# Editing an antibody Fv against the RimM PRC barrel domain

The target is the PRC barrel domain of ribosome maturation factor RimM from Gluconacetobacter diazotrophicus: QDEFYFTDLIGMDVRAQGTDAPLGRVLVVHDYGAGVSLELGGQGHAPLILPFTRACFPVVDVAAGRIEAVLPDEIEVQGDLSD

The starting Fv, with heavy (HC) and light (LC) chains each numbered sequentially: VH: QVQLVQSEAEVKKPGSSVKVSCKASGGLFINSAISWVRQAPGQGLEWMGGIILMFGSINYAQKFQGRVTITADKSTSTAYMELSSLRSEDTAVYYCARMIWGTVDDSDDDYDYWGQGTLVTVSS VL: DIQMTQSPSSLSASVGDRVTITCRASQSIGSALNWYQQKPGKAPKLLIYAASKLESGVPSRFSGSGSGTDFTLTISSLQPEDFATYYCQQELTFPLTFGQGTKVEIK

The predicted pose of the binder on its target:
């Protein structure tokens, strides 16, 4: 309960908040000094990199295996939502 | 419930360092971040840096890079901000703030809690 | 860094007035915008997050709107306890940045 490791996030399902549209799974956690970002993709989804902020990821629930994301307007988005 | 209690006000000489503590009485949740924000007298809010607890990821505003160090101690539920090479313009109130990511059972985006502030006065 | 610019820097208003404060980001931040209220000698208090979502316990006379680069905080009917300084803050990317503040004073 007191600790999460970023490896627990890898493979977690990511859904768009509100619509529940799938955005793929967490592929990579990036930490390059400008903050942490999650790279999403797999299962036919193009890679999408979003900053790990509450605005972009309002829900992060390791126990439920679920992450909810909100795509910011005009941010560089590499994902393709086919559903 | 979570309260953030900061260390007491300090008076420092130029060139010294200060370390401000921020204890979370309800614990430091791994799904949270601690930010440090300062406010000089009569001035606005200035973000200094923060730590994302899940990753131990630390980010600093460029203005403070090289002078600020942010750490956290999970065993004592306490975050720290240390500012070195103090100058008179570093006289300010220093706040810690906790930001929380939500869960599916409790989308608790409503818990954005601030400490009471710590006045640091830098004078000869 | 994303610069946040608030307008006006200060305003005078009477109880019951509708008050509007604007905030402009130097680049798109989507809806990653918070509004804080700060009274003298106190820590800031979160009012609005995600541009338009009301924090628990905040009166419904406060509302937020906007996305991208242009955001507005509205107080529909100003109350005596609303005389304070208001700050916007972007939460899209580090470093997090605040607007310079808007002081709301009694006329």
């Amino acid at each position: 309960q007191d600790e999460f490791y970023f490896t627990d996030l890898i493979g977690m399902d990511v859904r768009a908040q509100g619509t529940d549209a799938p955005l793929g799974r967490v592929l990579v956690v990036h930490d390059y000094g400008a903050g942490v970002s999650l790279e999403l993709g797999g299962q036919g989804h193009a890679p999408l990199i979003l900053p790990f902020t509450r605005a972009c990821f309002p829900v992060v629930d390791v126990a439920a295996g679920r992450i909810e994301a909100v795509l910011p307007d005009e941010i560089e988005v590499q994902g393709d939502l086919s559903d | 419930q979570v309260q953030l209690v900061q260390s007491e006000a300090e008076v420092k000489k130029p060139g010294s360092s200060v370390k401000v503590s921020c204890k979370a009485s309800g614990g430091l949740f791994i799904n949270s971040a601690i930010s440090w924000v300062r406010q000089a007298p009569g001035q606005g809010l200035e973000w200094m840096g923060g730590i994302i607890l899940m990753f131990g990821s630390i980010n600093y505003a460029q203005k403070f890079q090289g002078r600020v160090t942010i750490t956290a101690d999970k065993s004592t539920s306490t975050a720290y901000m240390e500012l070195s090479s103090l100058r008179s313009e570093d006289t300010a109130v220093y706040y810690c703030a906790r930001m929380i990511w939500g869960t599916v059972d409790d989308s608790d985006d409503d818990y954005d809690y601030w400490g009471q502030g710590t006045l640091v006065t830098v004078s000869s | 860094d994303i610069q946040m610019t608030q307008s006006p820097s200060s305003l005078s208003a009477s109880v019951g007035d509708r008050v509007t404060i604007t905030c402009r980001a130097s680049q798109s931040i989507g809806s990653a915008l918070n509004w804080y209220q700060q009274k003298p000698g106190k820590a800031p208090k979160l009012l609005i997050y995600a541009a338009s979502k009301l924090e628990s316990g905040v009166p419904s006379r406060f509302s937020g709107s906007g996305s991208g680069t242009d955001f507005t905080l509205t107080i529909s009917s100003l109350q005596p306890e609303d005389f304070a300084t208001y700050y916007c803050q972007q939460e899209l990317t580090f470093p997090l940045t605040f607007g310079q503040g808007t002081k709301v004073e009694i006329k």

All structures and outcomes here come from computational predictions of the interface, not from measurements.

## HC I52→Q + LC G30→I + LC F94→G

This candidate is predicted to bind far worse than the starting design, our first incumbent. Originally, HC I52 rests on target V36 and F52, LC F94 covers target G35, and LC G30 grazes target P72 and D73. The variant cannot be placed reliably. Losing two hydrophobic contact residues is a plausible cause, but no single edit can be blamed.

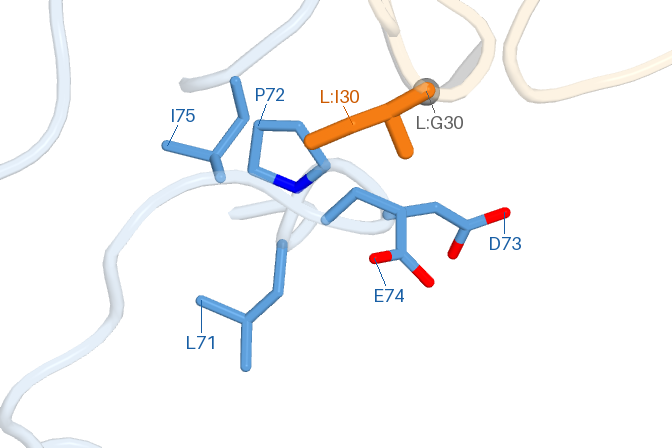
LC G30→I overlaid on the earlier pose near target L71 to I75, with the old side chain gray, the new one orange and target residues blue. Here and below, any dashes link polar atoms that lie close in one sampled model; some don't hold up in repeat predictions, and the text doesn't count them.

## HC I100→E

Predicted binding after HC I100→E is better than the incumbent's. Both side chains only brush target R54, so the likely benefit is longer-range attraction between carboxylate and arginine. LC K53 also gains a hydrogen bond to target Q17. This candidate becomes the incumbent.

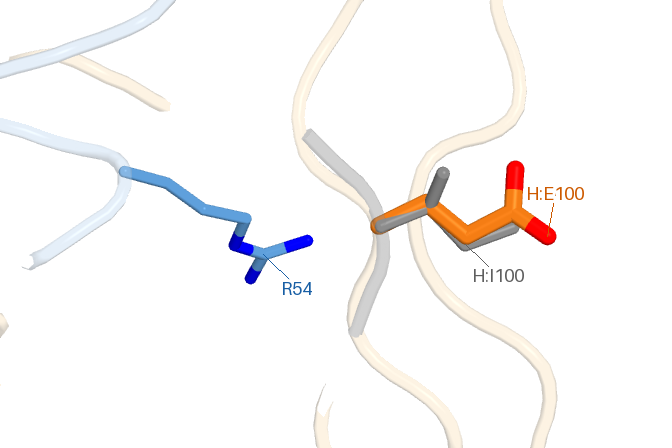
HC I100→E beside target R54.

## HC E100→S

Introduce HC E100→S and you get a decline in predicted binding. Serine keeps the marginal contact with target R54, and HC M54 picks up target F4, but the negative charge is gone. That fits the electrostatic reading, and glutamate stays.

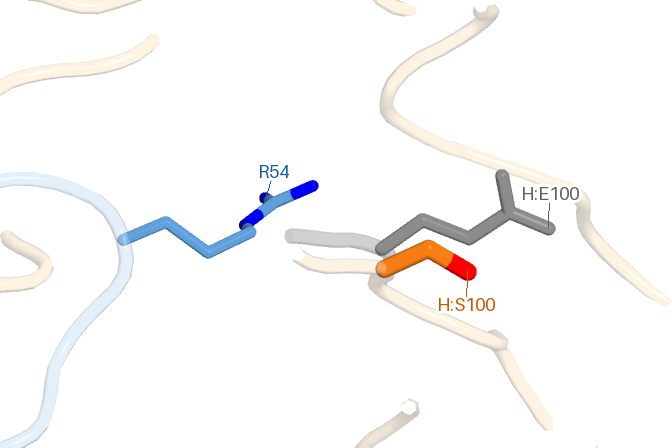
HC E100→S beside target R54.

## LC S31→R

The modelled complex bearing LC S31→R is about as tight as the incumbent's. Serine has no stable contact, and arginine only skims target A55. HC I30 loses target F4 and HC W101 loses its hydrogen bond to the target F57 backbone, with no evident net cost. The edit is not kept.

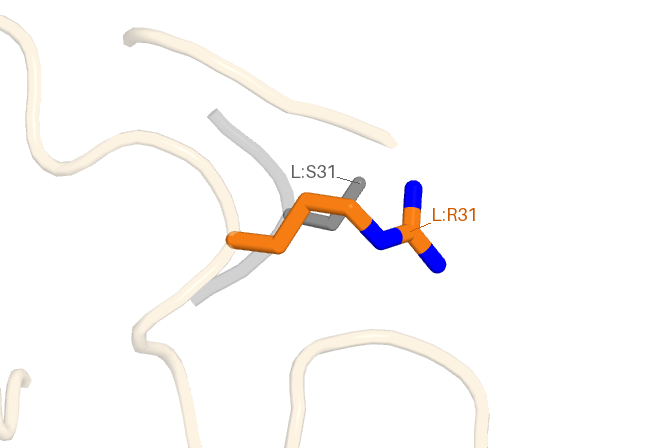
LC S31→R, with no target residue close enough to draw.

## HC M54→K + HC D112→Y + LC T93→Y

For this triple variant, the interface is predicted to bind far worse. In the incumbent, HC M54 lies against target L9, while HC D112 lightly touches target R54 and LC T93 grazes target P51 and T53. No dependable pose emerges afterwards. A charge beside leucine, a lost acid near arginine or the bulky tyrosines could each contribute.

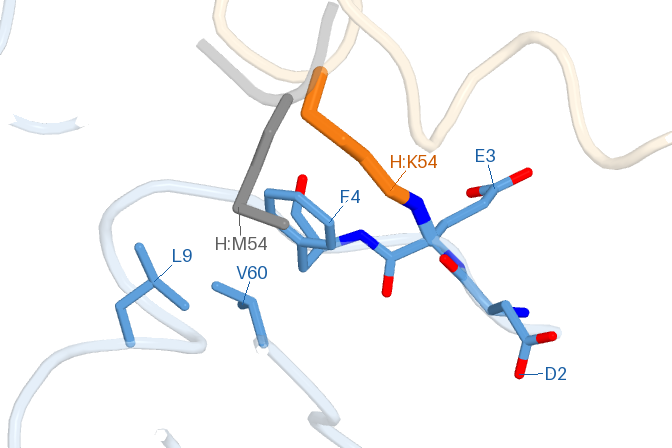
HC M54→K with target D2, E3, F4, L9 and V60.

## HC W101→E

Computed binding after HC W101→E is far worse than the incumbent's. The tryptophan nestles among target F52, T53, R54, F57 and V60 and hydrogen bonds to the F57 backbone. With glutamate, the Fv has no reliable placement. An acid helps one position earlier, but this largely nonpolar site appears to need the broad ring.

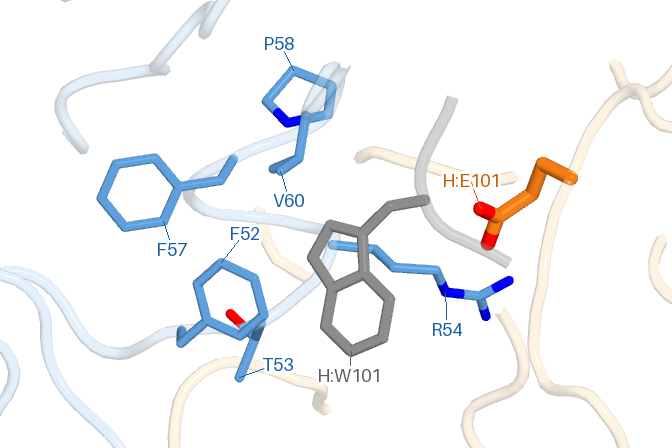
HC W101→E overlaid on the earlier pose, among target F52, T53, R54, F57, P58 and V60.

## HC E100→T

Introduce HC E100→T and predicted binding drops. Threonine, like glutamate, only brushes target R54, but the Fv shifts, losing the packing of LC E91 on target R54 and of HC I30 on target F4. As with serine, a hydroxyl seems a poor substitute for the charge.

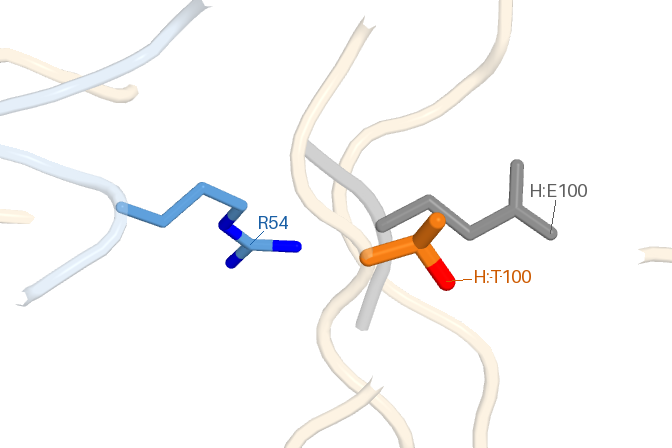
HC E100→T beside target R54.

## HC L28→I + HC S57→R + HC N59→G

The modelled complex with these edits is likely looser than the incumbent's. HC I28 reaches target Q1, D2 and E3, where leucine has no steady partner. HC R57 replaces serine's hydrogen bond to target D31 with packing and a salt bridge, and bonds to the target G33 backbone. HC G59, however, gives up asparagine's hydrogen bond to the target G35 backbone.

The Fv also moves: LC A50 gains target A55, but HC I52 loses its packing with target V36, as does LC E91 with target R54. Attractive new contacts may not repay the disturbance to existing ones.

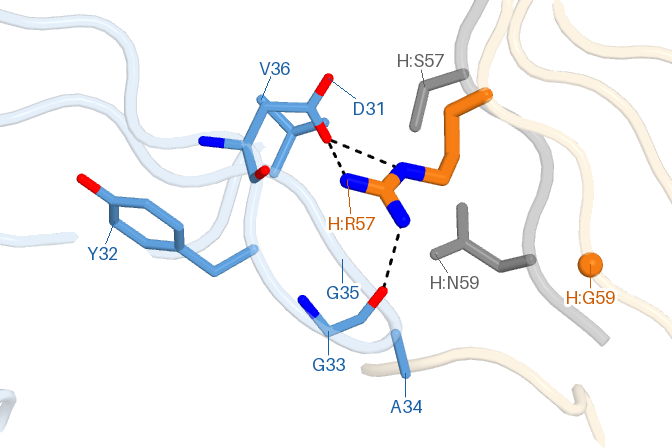
HC S57→R + HC N59→G along target D31 to V36.

## HC A33→S

The HC A33→S variant is predicted to bind about as well as the incumbent. Neither residue steadily engages the target, and losing the contact between HC I30 and target F4 again makes little difference. Alanine stays.

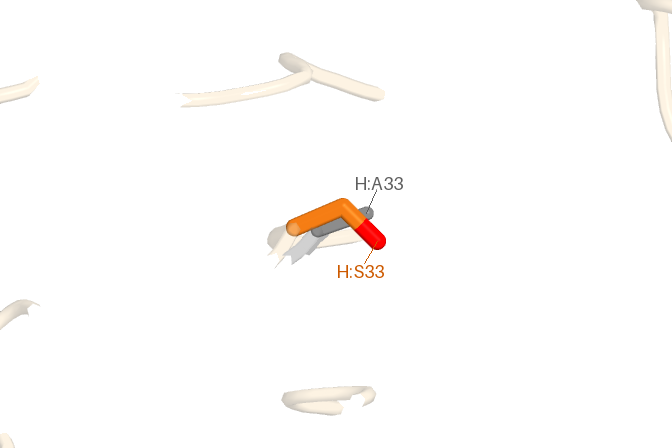
HC A33→S, with no target residue close enough to draw.

## HC V104→P

Expected binding after HC V104→P is far worse than the incumbent's. Valine lies against target D61 and R66 and makes a backbone hydrogen bond to D61. Proline, which has no amide hydrogen to donate, keeps only the D61 packing. It may distort the loop too, since HC T103 loses target D61. New contacts around target D2 and F4 do not compensate.

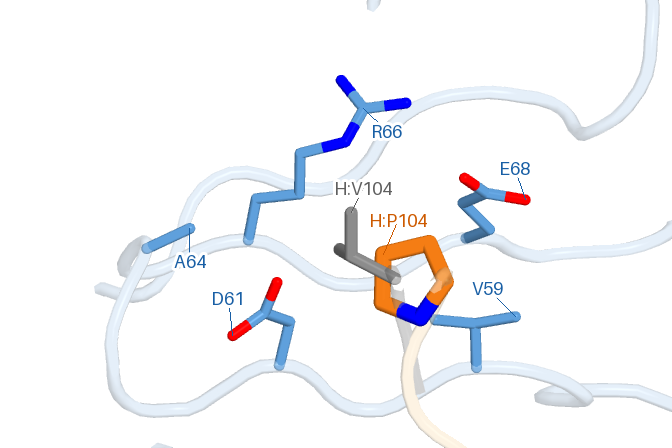
HC V104→P with target V59, D61, A64, R66 and E68.

## HC I30→R

Introduce HC I30→R and you get no real shift in predicted binding. Packing against target F4 gives way to a salt bridge with target D8, apparently an even trade. The incumbent stands.

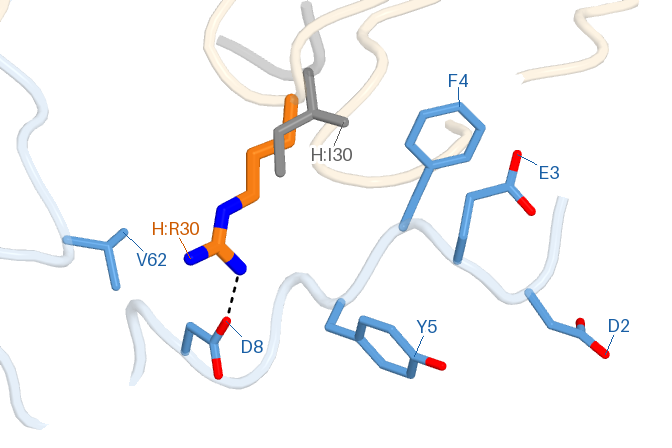
HC I30→R with target D2, E3, F4, Y5, D8 and V62.

## HC I30→P + HC M99→I + HC E100→A

The complex bearing these edits is predicted to be looser than the incumbent's. The contacts don't explain it: HC position 30 still meets target F4, HC 99 still leans on target R54, and HC 100 still grazes it. Losing the glutamate fits earlier results, though it isn't isolated here.

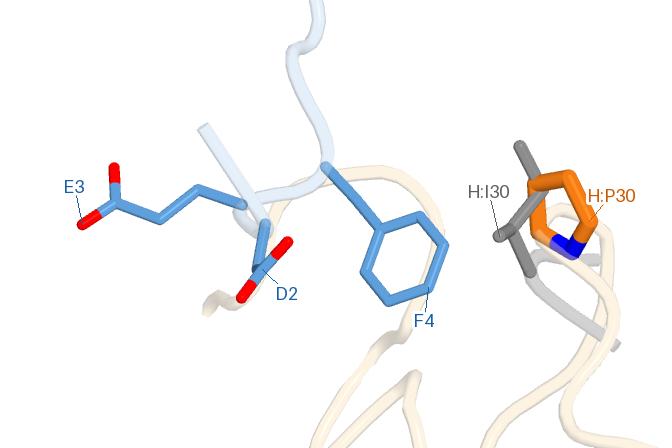
HC I30→P beside target D2, E3 and F4.

## HC S57→N + HC N59→L + HC Y111→L

For this variant, the interface is predicted to bind better than the incumbent's. HC N57 keeps the hydrogen bond to target D31 and adds packing against D31 and V36. HC L59 trades a hydrogen bond to the target G35 backbone for packing over target A34 and G35, small residues that plausibly leave room for leucine. HC L111 retains tyrosine's backbone hydrogen bond to target R54.

Elsewhere, HC M54, LC L92 and LC T93 gain packing with target V60, P72 and P51 respectively, while HC W101 loses its hydrogen bond to target F57. A snugger fit probably explains the gain, though the credit cannot be divided. All three edits join HC E100 in the new incumbent.

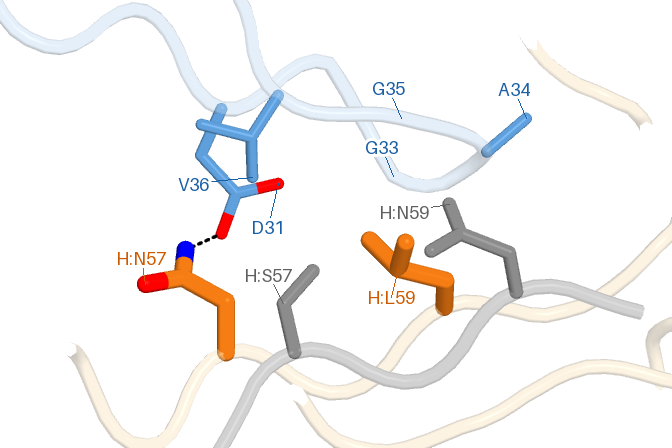
HC S57→N + HC N59→L with target D31, G33, A34, G35 and V36.

## LC S31→R

Predicted binding after LC S31→R is on par with the new incumbent's. Neither side chain holds a target contact, and LC F94 slips off target F52 without clear effect. The edit is left out.

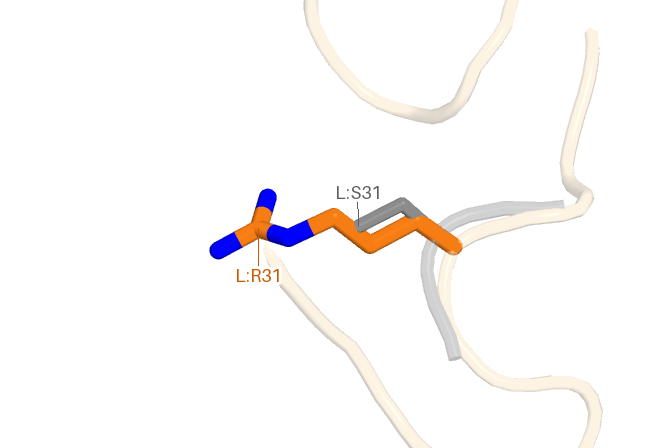
LC S31→R, with no target residue within drawing range.

## HC S107→Q + LC G30→L + LC A32→S

Introduce these three edits and you get a large decline in predicted binding. HC Q107 reaches target V59, where serine has no steady contact. LC position 30 goes from grazing target D73 to resting on P72, and LC S32 brushes target T53 and C56 as well as alanine's partner, A55.

LC L92 and F94 gain contacts, but HC L53, N57 and L59 lose packing with target F4, D31 and A34 respectively. Extra bulk on the LC side may pry the HC side loose.

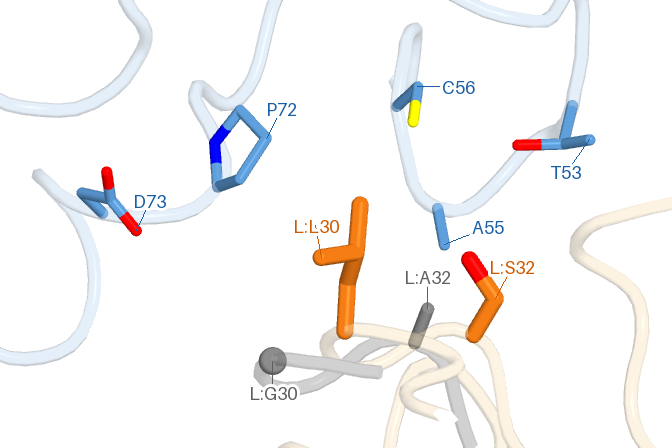
LC G30→L + LC A32→S with target T53, A55, C56, P72 and D73.

## HC A33→S + HC S107→Q + LC S31→R

The modelled complex with this combination is likely no tighter or looser than the incumbent's. None of these positions steadily contacts the target before or after, although HC E100 gains a backbone hydrogen bond to target R54. Tolerance of HC Q107 here suggests that the previous decline owes more to its LC edits. The incumbent stays.

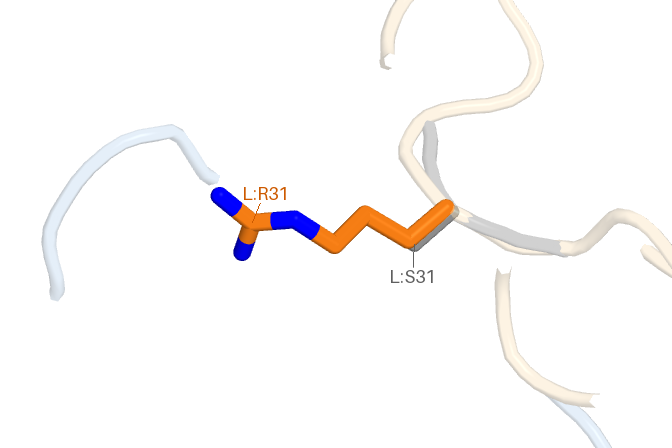
LC S31→R, with no target residue near enough to show.

## The final design and what the predictions favor

The best design carries HC S57→N + HC N59→L + HC I100→E + HC Y111→L. It is predicted to bind far better than the start, with moderate confidence in the modelled interface.

Its sequence: VH: QVQLVQSEAEVKKPGSSVKVSCKASGGLFINSAISWVRQAPGQGLEWMGGIILMFGNILYAQKFQGRVTITADKSTSTAYMELSSLRSEDTAVYYCARMEWGTVDDSDDDLDYWGQGTLVTVSS VL: DIQMTQSPSSLSASVGDRVTITCRASQSIGSALNWYQQKPGKAPKLLIYAASKLESGVPSRFSGSGSGTDFTLTISSLQPEDFATYYCQQELTFPLTFGQGTKVEIK

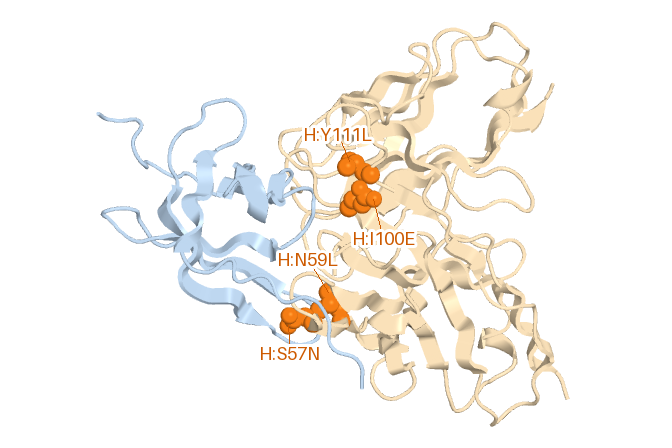
The final complex, with the target pale blue, the binder pale orange and side chains that differ from the start as orange spheres.

The predictions favor a hydrophobic core around target F52, built from the large aromatic HC W101 together with HC I52, M54 and F55 and LC F94. Only the tryptophan is tested alone, so the case for the others rests on contacts and grouped edits. Along target D31 to V36, they favor the hydrogen-bonding HC N57 and nonpolar HC L59, introduced together with HC L111.

Target R54 appears to want acids nearby. HC D112 and LC E91 form salt bridges with it, and glutamate beats isoleucine, serine and threonine at HC 100. Target P58, V60 and D61 take backbone hydrogen bonds from HC G102 and V104, so that stretch should keep its shape and bonding groups.

The predictions argue against glutamate at HC 101, proline at HC 104 and, less certainly, bulk at LC 30, which appears only in combinations. The edits tried at LC 31 and HC 33, and arginine at HC 30, offer no expected gain.